Fitting a minibinder to an archaeal GIY-YIG protein

The site on this archaeal GIY-YIG domain-containing protein mixes oily side chains with charged ones. A binder has to cover the former without cutting the latter off from water, unless it offers them a polar partner in return.

Target sequence: MLSTNLVKGMDGIKIRFDGWVPFDDILDYADKKAGVYEIRMKDGRKFGRVRGESDIVYIGSTTKSFKSRFRGYMKPGRDQPTNQHVKWFSKKYEIEVAFLLIGKPRLYESLLIDTYIADHDELPPLNHQSINKFHFKH

Starting 70-residue minibinder: SRARALFKATLGMKTAMILLDFVTNNSNSPEGKAVAKELERQTKEAYDEIKRRFPGVDADAIYREIKSGL

Computed backbone of the complex, before any changes:
């Protein structure tokens, strides 16, 4: 059986996330498994991008444990600015998380980020340090 | 906009190749085989677009780089 999440979009087959869970509840659902995840505004509420609009605020992956990764977001260390920013954002806005258990999580994270950049000409607001090899300016 | 067009064509090939690897490793159903066949077609289409529209670009090198990361 295919993983649940390959759908035909405008530009071919793409990954779709489902099973969105409130950020504050995610540790009840997170498993000790590897995969990719997206964080979005509650109910898919969209906000403006350089190009178009999106509901996605963060794209990430873990090679070890989704539960361990999200514990870091819930209790950020002093030297973990991305974790601090995600936690700060979760206090100001209602956000949700969806994940896909998959091997090669870094490869799929890269694909998801590249796709976002192609769609929007920028990274998700909470992503830092993840730069596509091919960059556009208009 | 030429750089953006190349980026999108390359991403099309990368997407098809990555998803083909996923489908072939996680399904041997008729539905999975149909998706795999479409992804093979999309890979060829993206490769041909790169060769046609960007003749100074080494499309084979791009393909090999993506494949090496699978």

The binder's first helix supplied most of the starting interface, running from the target's R51 and D121, past its D114 and L111, to its L2, L6 and I13. Each step made one or more swaps in the parent sequence, meaning the best design so far. Nothing was measured in a lab: every structure and outcome was a computer prediction.

Step 1. With F22->H, predicted binding improved on the starting design. Late in the first helix, phenylalanine had rested against the target's L6 and I102. Histidine only grazed target I102 and Y108, and binder S27 lost its contact with target L2. A smaller, more polar ring may suit this spot, though the contacts do not explain the gain. The swap was carried forward.

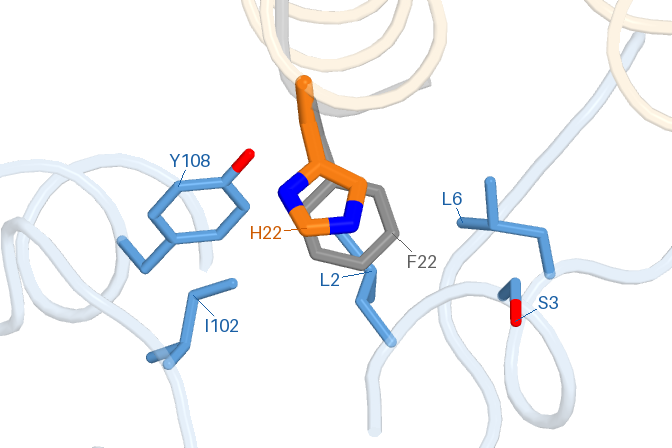
F22->H, with the old side chain in gray, the new one in orange, and target L2, L6, I102 and Y108 in blue. Dashes in these pictures mark polar contacts in a single prediction; some don't hold up in repeat predictions, and the text doesn't count them.

Step 2. The mutant L11->F/L39->Y had greatly diminished binding in the prediction. L11, in the first helix, had lain against target D114 and T115, while L39, in the second, had no consistent partner in this parent. The variant could not be placed reliably. The larger rings may have crowded the interface, but neither can be blamed individually.

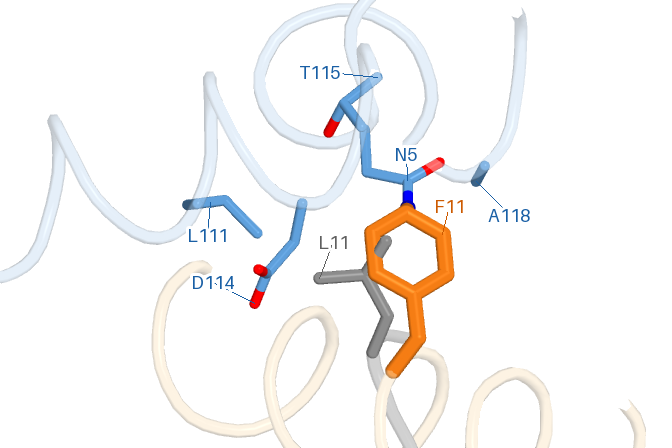
L11->F beside target L111, D114, T115 and A118.

Step 3. For G12->A/I18->V, computed binding was about steady. Of these first-helix positions, 12 made no lasting contact before or after, and valine at 18 reached the same target residues as isoleucine: L107, Y108 and L111. A slightly shorter hydrophobic side chain seemed adequate there, but the parent sequence was kept.

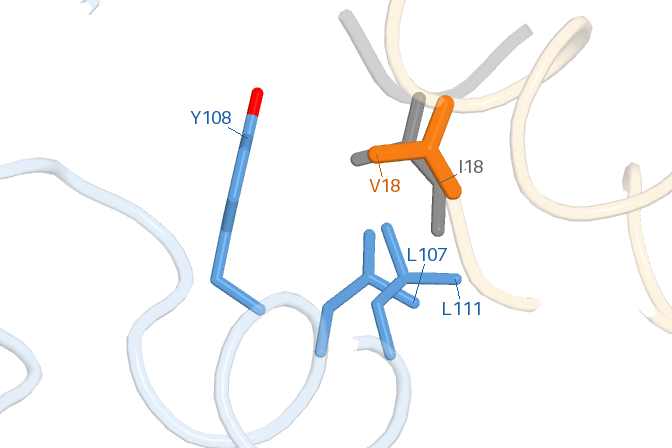
I18->V with target L107, Y108 and L111.

Step 4. With Q42->V, modelled binding deteriorated relative to the parent sequence. Neither residue at this second-helix position touched the target consistently, so the contacts offer no explanation. Valine's branched side chain is less at home in a helix than glutamine's, which may have mattered.

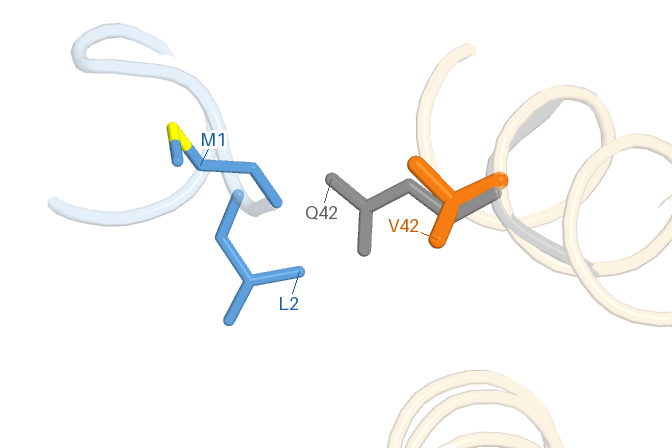
Q42->V near target M1 and L2, with the old binder overlaid on the new pose.

Step 5. In the mutant F7->K/Q42->V, predicted binding was sharply diminished. F7, early in the first helix, had covered target D114, I117 and A118. Lysine held none of them, and position 42 still had no partner. Elsewhere, binder L19, V35 and L39 picked up target M10, G9 and L6, respectively. The drop exceeded that from Q42->V alone, suggesting that trading the ring for a charge added to the damage.

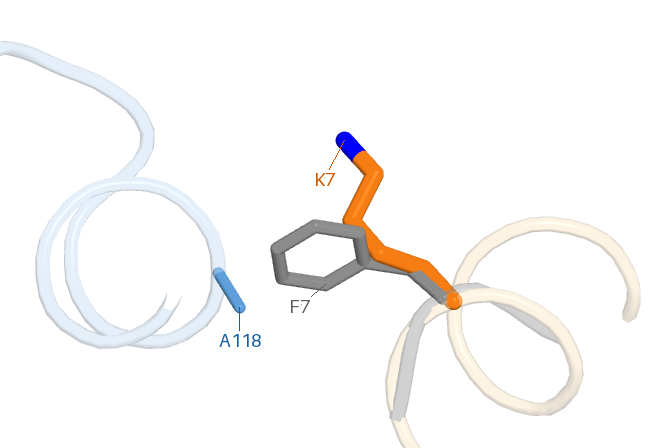
F7->K and target A118, with the old binder overlaid on the new pose.

Step 6. For L39->M, expected binding was far lower. Neither leucine nor the more flexible methionine kept a regular contact from this second-helix position, leaving the large loss unexplained. Leucine's shape may help hold the binder's own helices together.

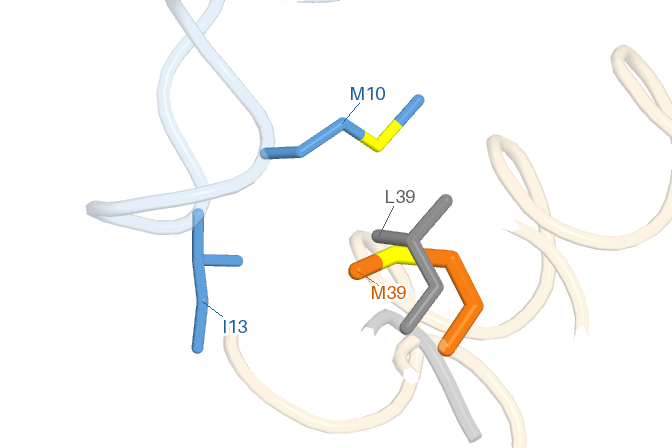
L39->M near target M10 and I13.

Step 7. With T15->I, computed binding deteriorated severely. Threonine, midway along the first helix, had just brushed target L111, and the variant had no dependable bound arrangement. Isoleucine is a natural partner for leucine, but there may have been too little room for it here.

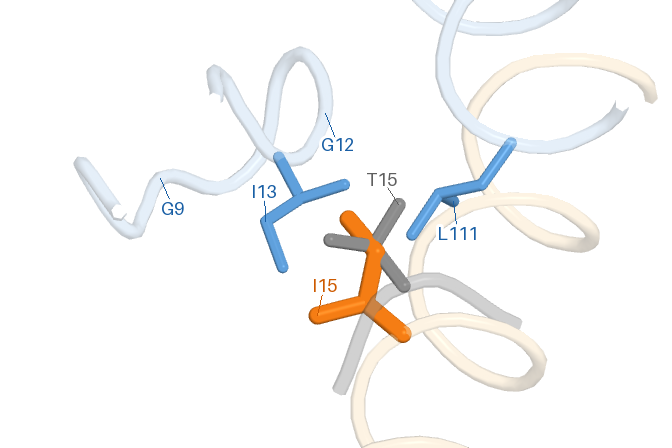
T15->I among target G9, G12, I13 and L111.

Step 8. The mutant L11->D/E38->W showed much diminished predicted binding. L11 had sat against target D114 and T115, whereas E38, in the second helix, had no firm contact. The variant's placement was too uncertain to interpret. Aspartate would plausibly be repelled by target D114, although the bulky tryptophan could also have contributed.

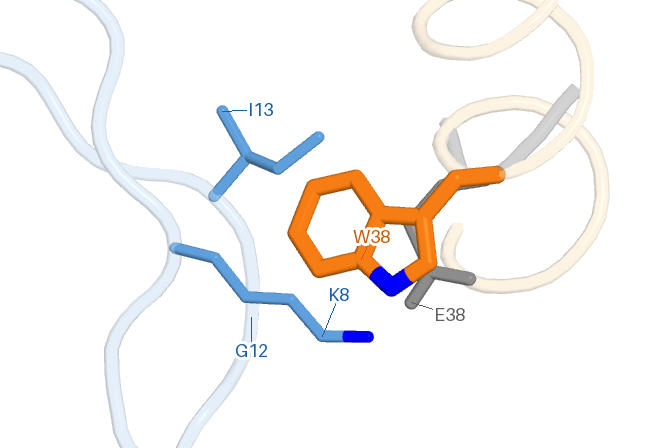
E38->W near target K8, G12 and I13, with the variant overlaid on the earlier pose.

Step 9. For F7->N, modelled binding was lower. Asparagine kept none of the ring's contacts with target D114, I117 and A118. A short polar amide probably could not stand in for a broad nonpolar face against this stretch of target helix.

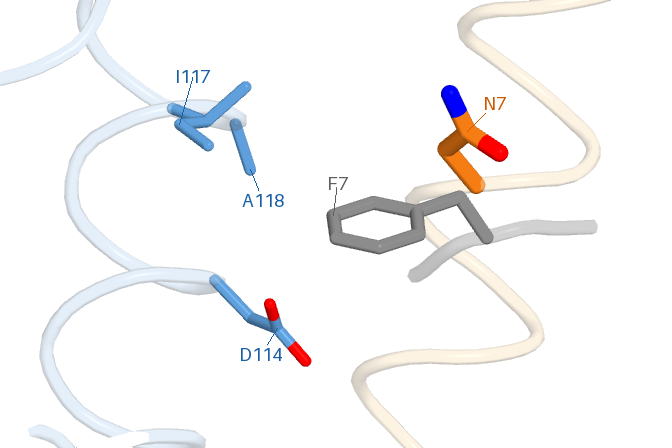
F7->N with target D114, I117 and A118.

Step 10. With L70->E, predicted binding fell far below that of the parent sequence. The binder's terminal leucine had lightly touched target K104 and L107. Glutamate could in principle pair with that lysine, but no trustworthy complex emerged. Such faint original contacts do not account for so large a loss.

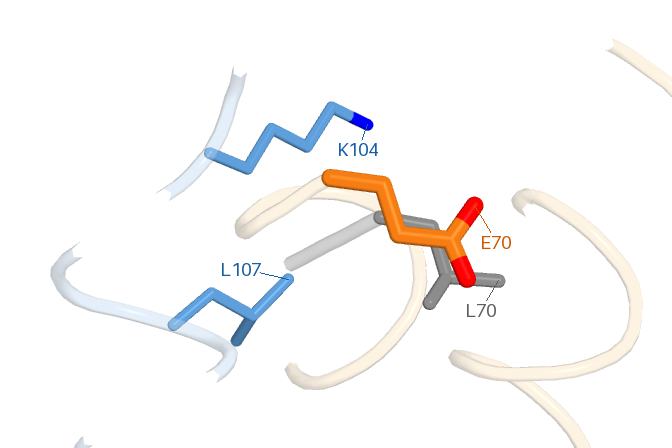
L70->E beside target K104 and L107.

Step 11. In the mutant I18->T/Q42->Y, computed binding was greatly diminished. Threonine stayed against target L107, Y108 and L111 and added a backbone hydrogen bond with that Y108. Tyrosine gave the previously unengaged position 42 contacts with target K8 and I13, the binder shifted, and its H22 settled against target Y108. A polar hydroxyl in an oily patch may have outweighed these additions, but the two swaps cannot be separated.

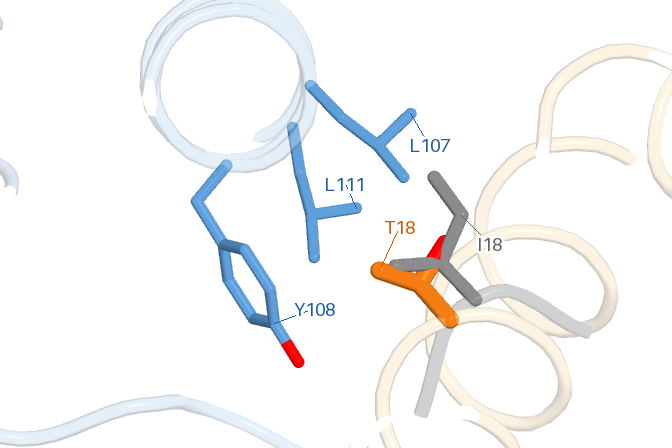
I18->T with target L107, Y108 and L111.

Step 12. For R4->D, expected binding held roughly steady. This first-helix arginine had formed a salt bridge with target D121 and a hydrogen bond to the backbone of target A118, while pressing against the target's like-charged R51. Aspartate lost these and sat near the negative D121. Binder K8 now met target A118 and approached R51, perhaps partly filling in. The swap was not kept.

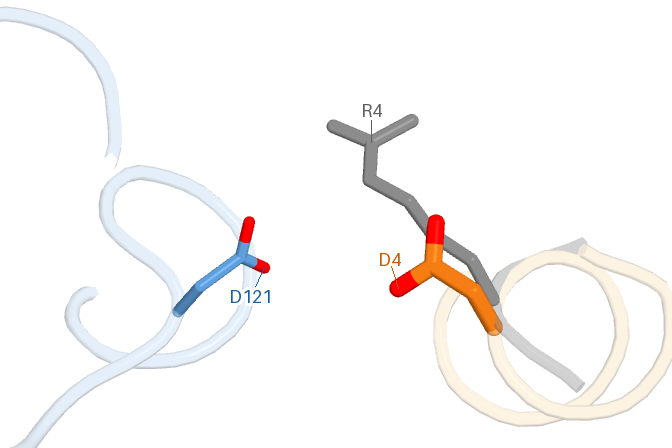
R4->D and target D121, with the old binder overlaid on the new pose.

Step 13. With V35->L/G69->Q, predicted binding improved. V35 in the second helix had only skimmed target I13, as G69 in the third had skimmed target L107. Both longer replacements packed against those partners, and binder L70 gained a backbone hydrogen bond with target K104. Extra reach probably closed gaps beside the first helix, though neither swap was tested alone. Both entered the parent sequence.

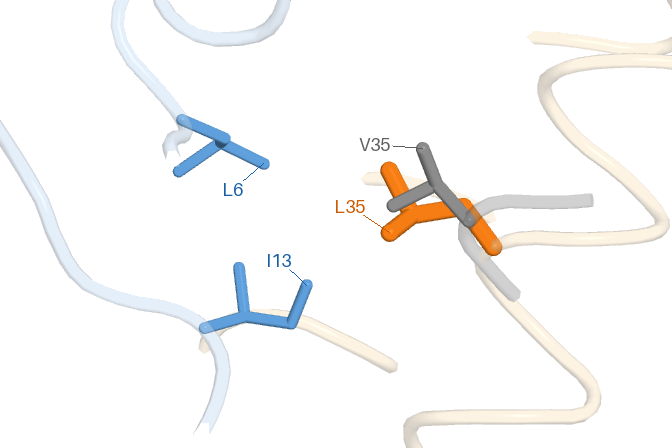
V35->L beside target L6 and I13.

Step 14. The mutant K14->E/L19->M had drastically diminished modelled binding. In the first helix, binder K14 had hydrogen-bonded to target S110, leaned on L111 and formed a salt bridge with D114. Binder L19 had nestled among target L6, I13 and I15. The variant could not be positioned with confidence. Charge reversal beside target D114 is a likely cause, but methionine may also have fitted poorly.

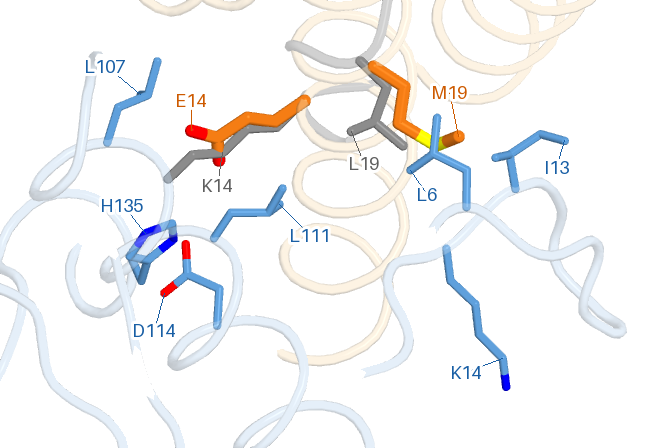
K14->E/L19->M near target L6, I13, L111 and D114, with the variant overlaid on the earlier pose.

Step 15. For F7->D, computed binding was much lower. Aspartate let go of target D114, I117 and A118, and the binder moved. Its L19 lost target I15, its L39 lost target I13, and its H22 traded target L2 for I15. Losing the ring and bringing a negative charge near target D114 probably both hurt.

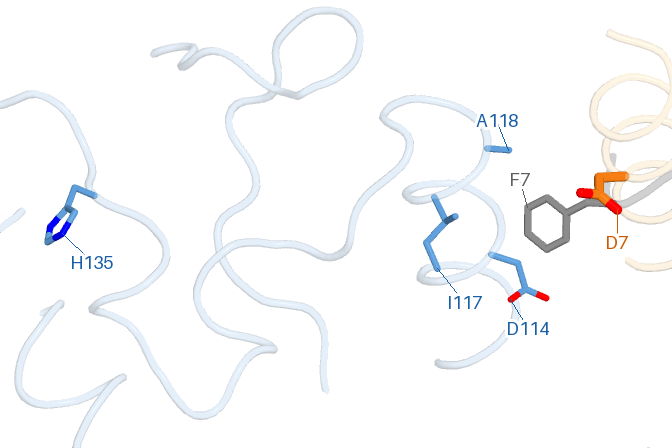
F7->D with target D114, I117, A118 and H135.

Step 16. With F7->H, predicted binding deteriorated steeply. Histidine still touched target D114 and A118 and hydrogen-bonded to the D114 backbone, but missed I117. The binder shifted, gaining contacts with target M10, I13 and I15, while its H22, L39 and Q69 left their former partners. A smaller, polar ring was apparently no substitute for phenylalanine.

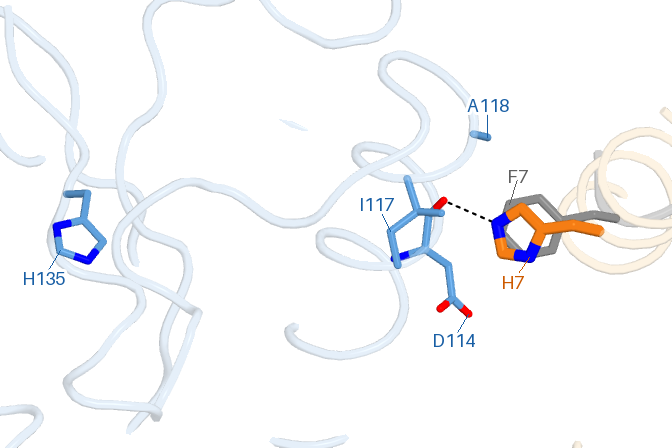
F7->H with target D114, I117, A118 and H135.

Step 17. In the mutant A3->L/Q69->Y, expected binding was diminished. Position 3, in the first helix, had no regular partner either way. Tyrosine at 69 left target L107 for F134 and a hydrogen bond to the K133 backbone. Binder T15, H22 and E38 gained contacts, but F7 lost target I117. The lost packing may have mattered more than the gains, with neither swap isolated.

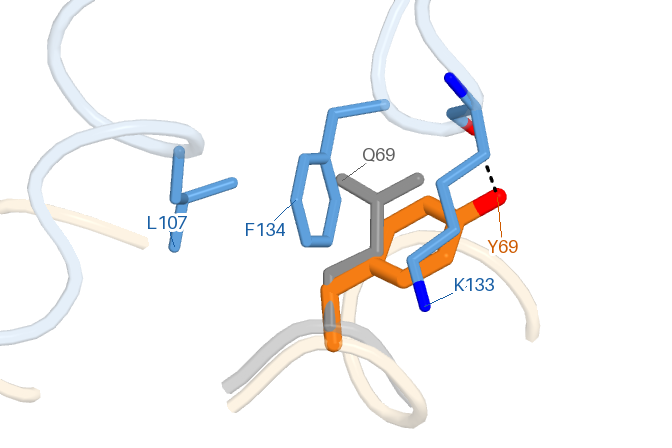
Q69->Y among target L107, K133 and F134.

Step 18. For Q69->R, modelled binding was lower. Arginine gave up glutamine's contact with target L107 and lay near the target's K137, another positive charge. The binder shifted, with its L19 leaving target I15 and its L39 leaving target I13. Repulsion may have compounded the loss of L107, which tyrosine had also abandoned.

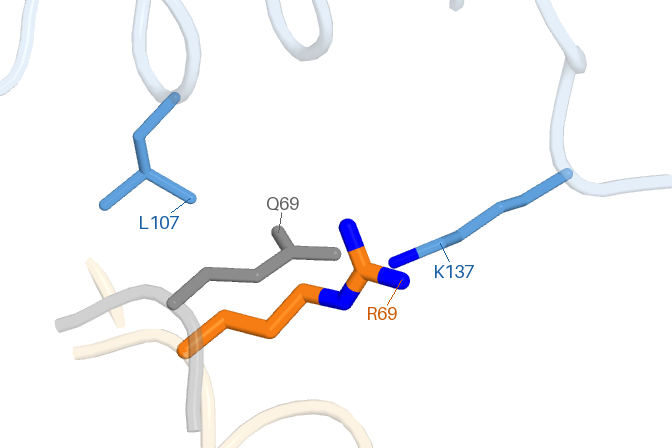
Q69->R with target L107 and K137.

The best design came from step 13 and carried F22->H/V35->L/G69->Q. It was predicted to bind far better than the start, with a confidently modelled interface.

Final sequence: SRARALFKATLGMKTAMILLDHVTNNSNSPEGKALAKELERQTKEAYDEIKRRFPGVDADAIYREIKSQL

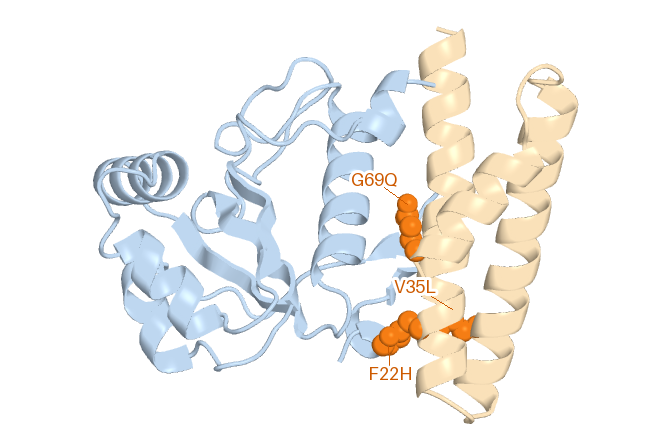
The final complex, with the target in pale blue, the binder in pale orange and the side chains changed from the start as orange spheres.

The predictions favored a first helix that laid hydrophobic side chains along the target: F7 on target D114, I117 and A118, L11 on target D114 and T115, isoleucine or valine at 18 on target L107, Y108 and L111, and L19 on target L6, I13 and I15. The case for F7 was clearest, since every polar or charged replacement tried fared worse. Binder K14 and D21 supplied opposite charges for target D114 and K104, though D21 was never varied, and the salt bridge from binder R4 appeared dispensable.

Around that core, the predictions favored histidine at 22, which ended up against target L2, and the pairing of leucine at 35 with glutamine at 69 to reach target I13 and L107. They argued against isoleucine at 15, valine at 42, arginine at 69 and, less directly, acidic residues facing target D114. They also favored keeping the leucines at 39 and 70, where swaps were costly even when those residues had little contact with the target.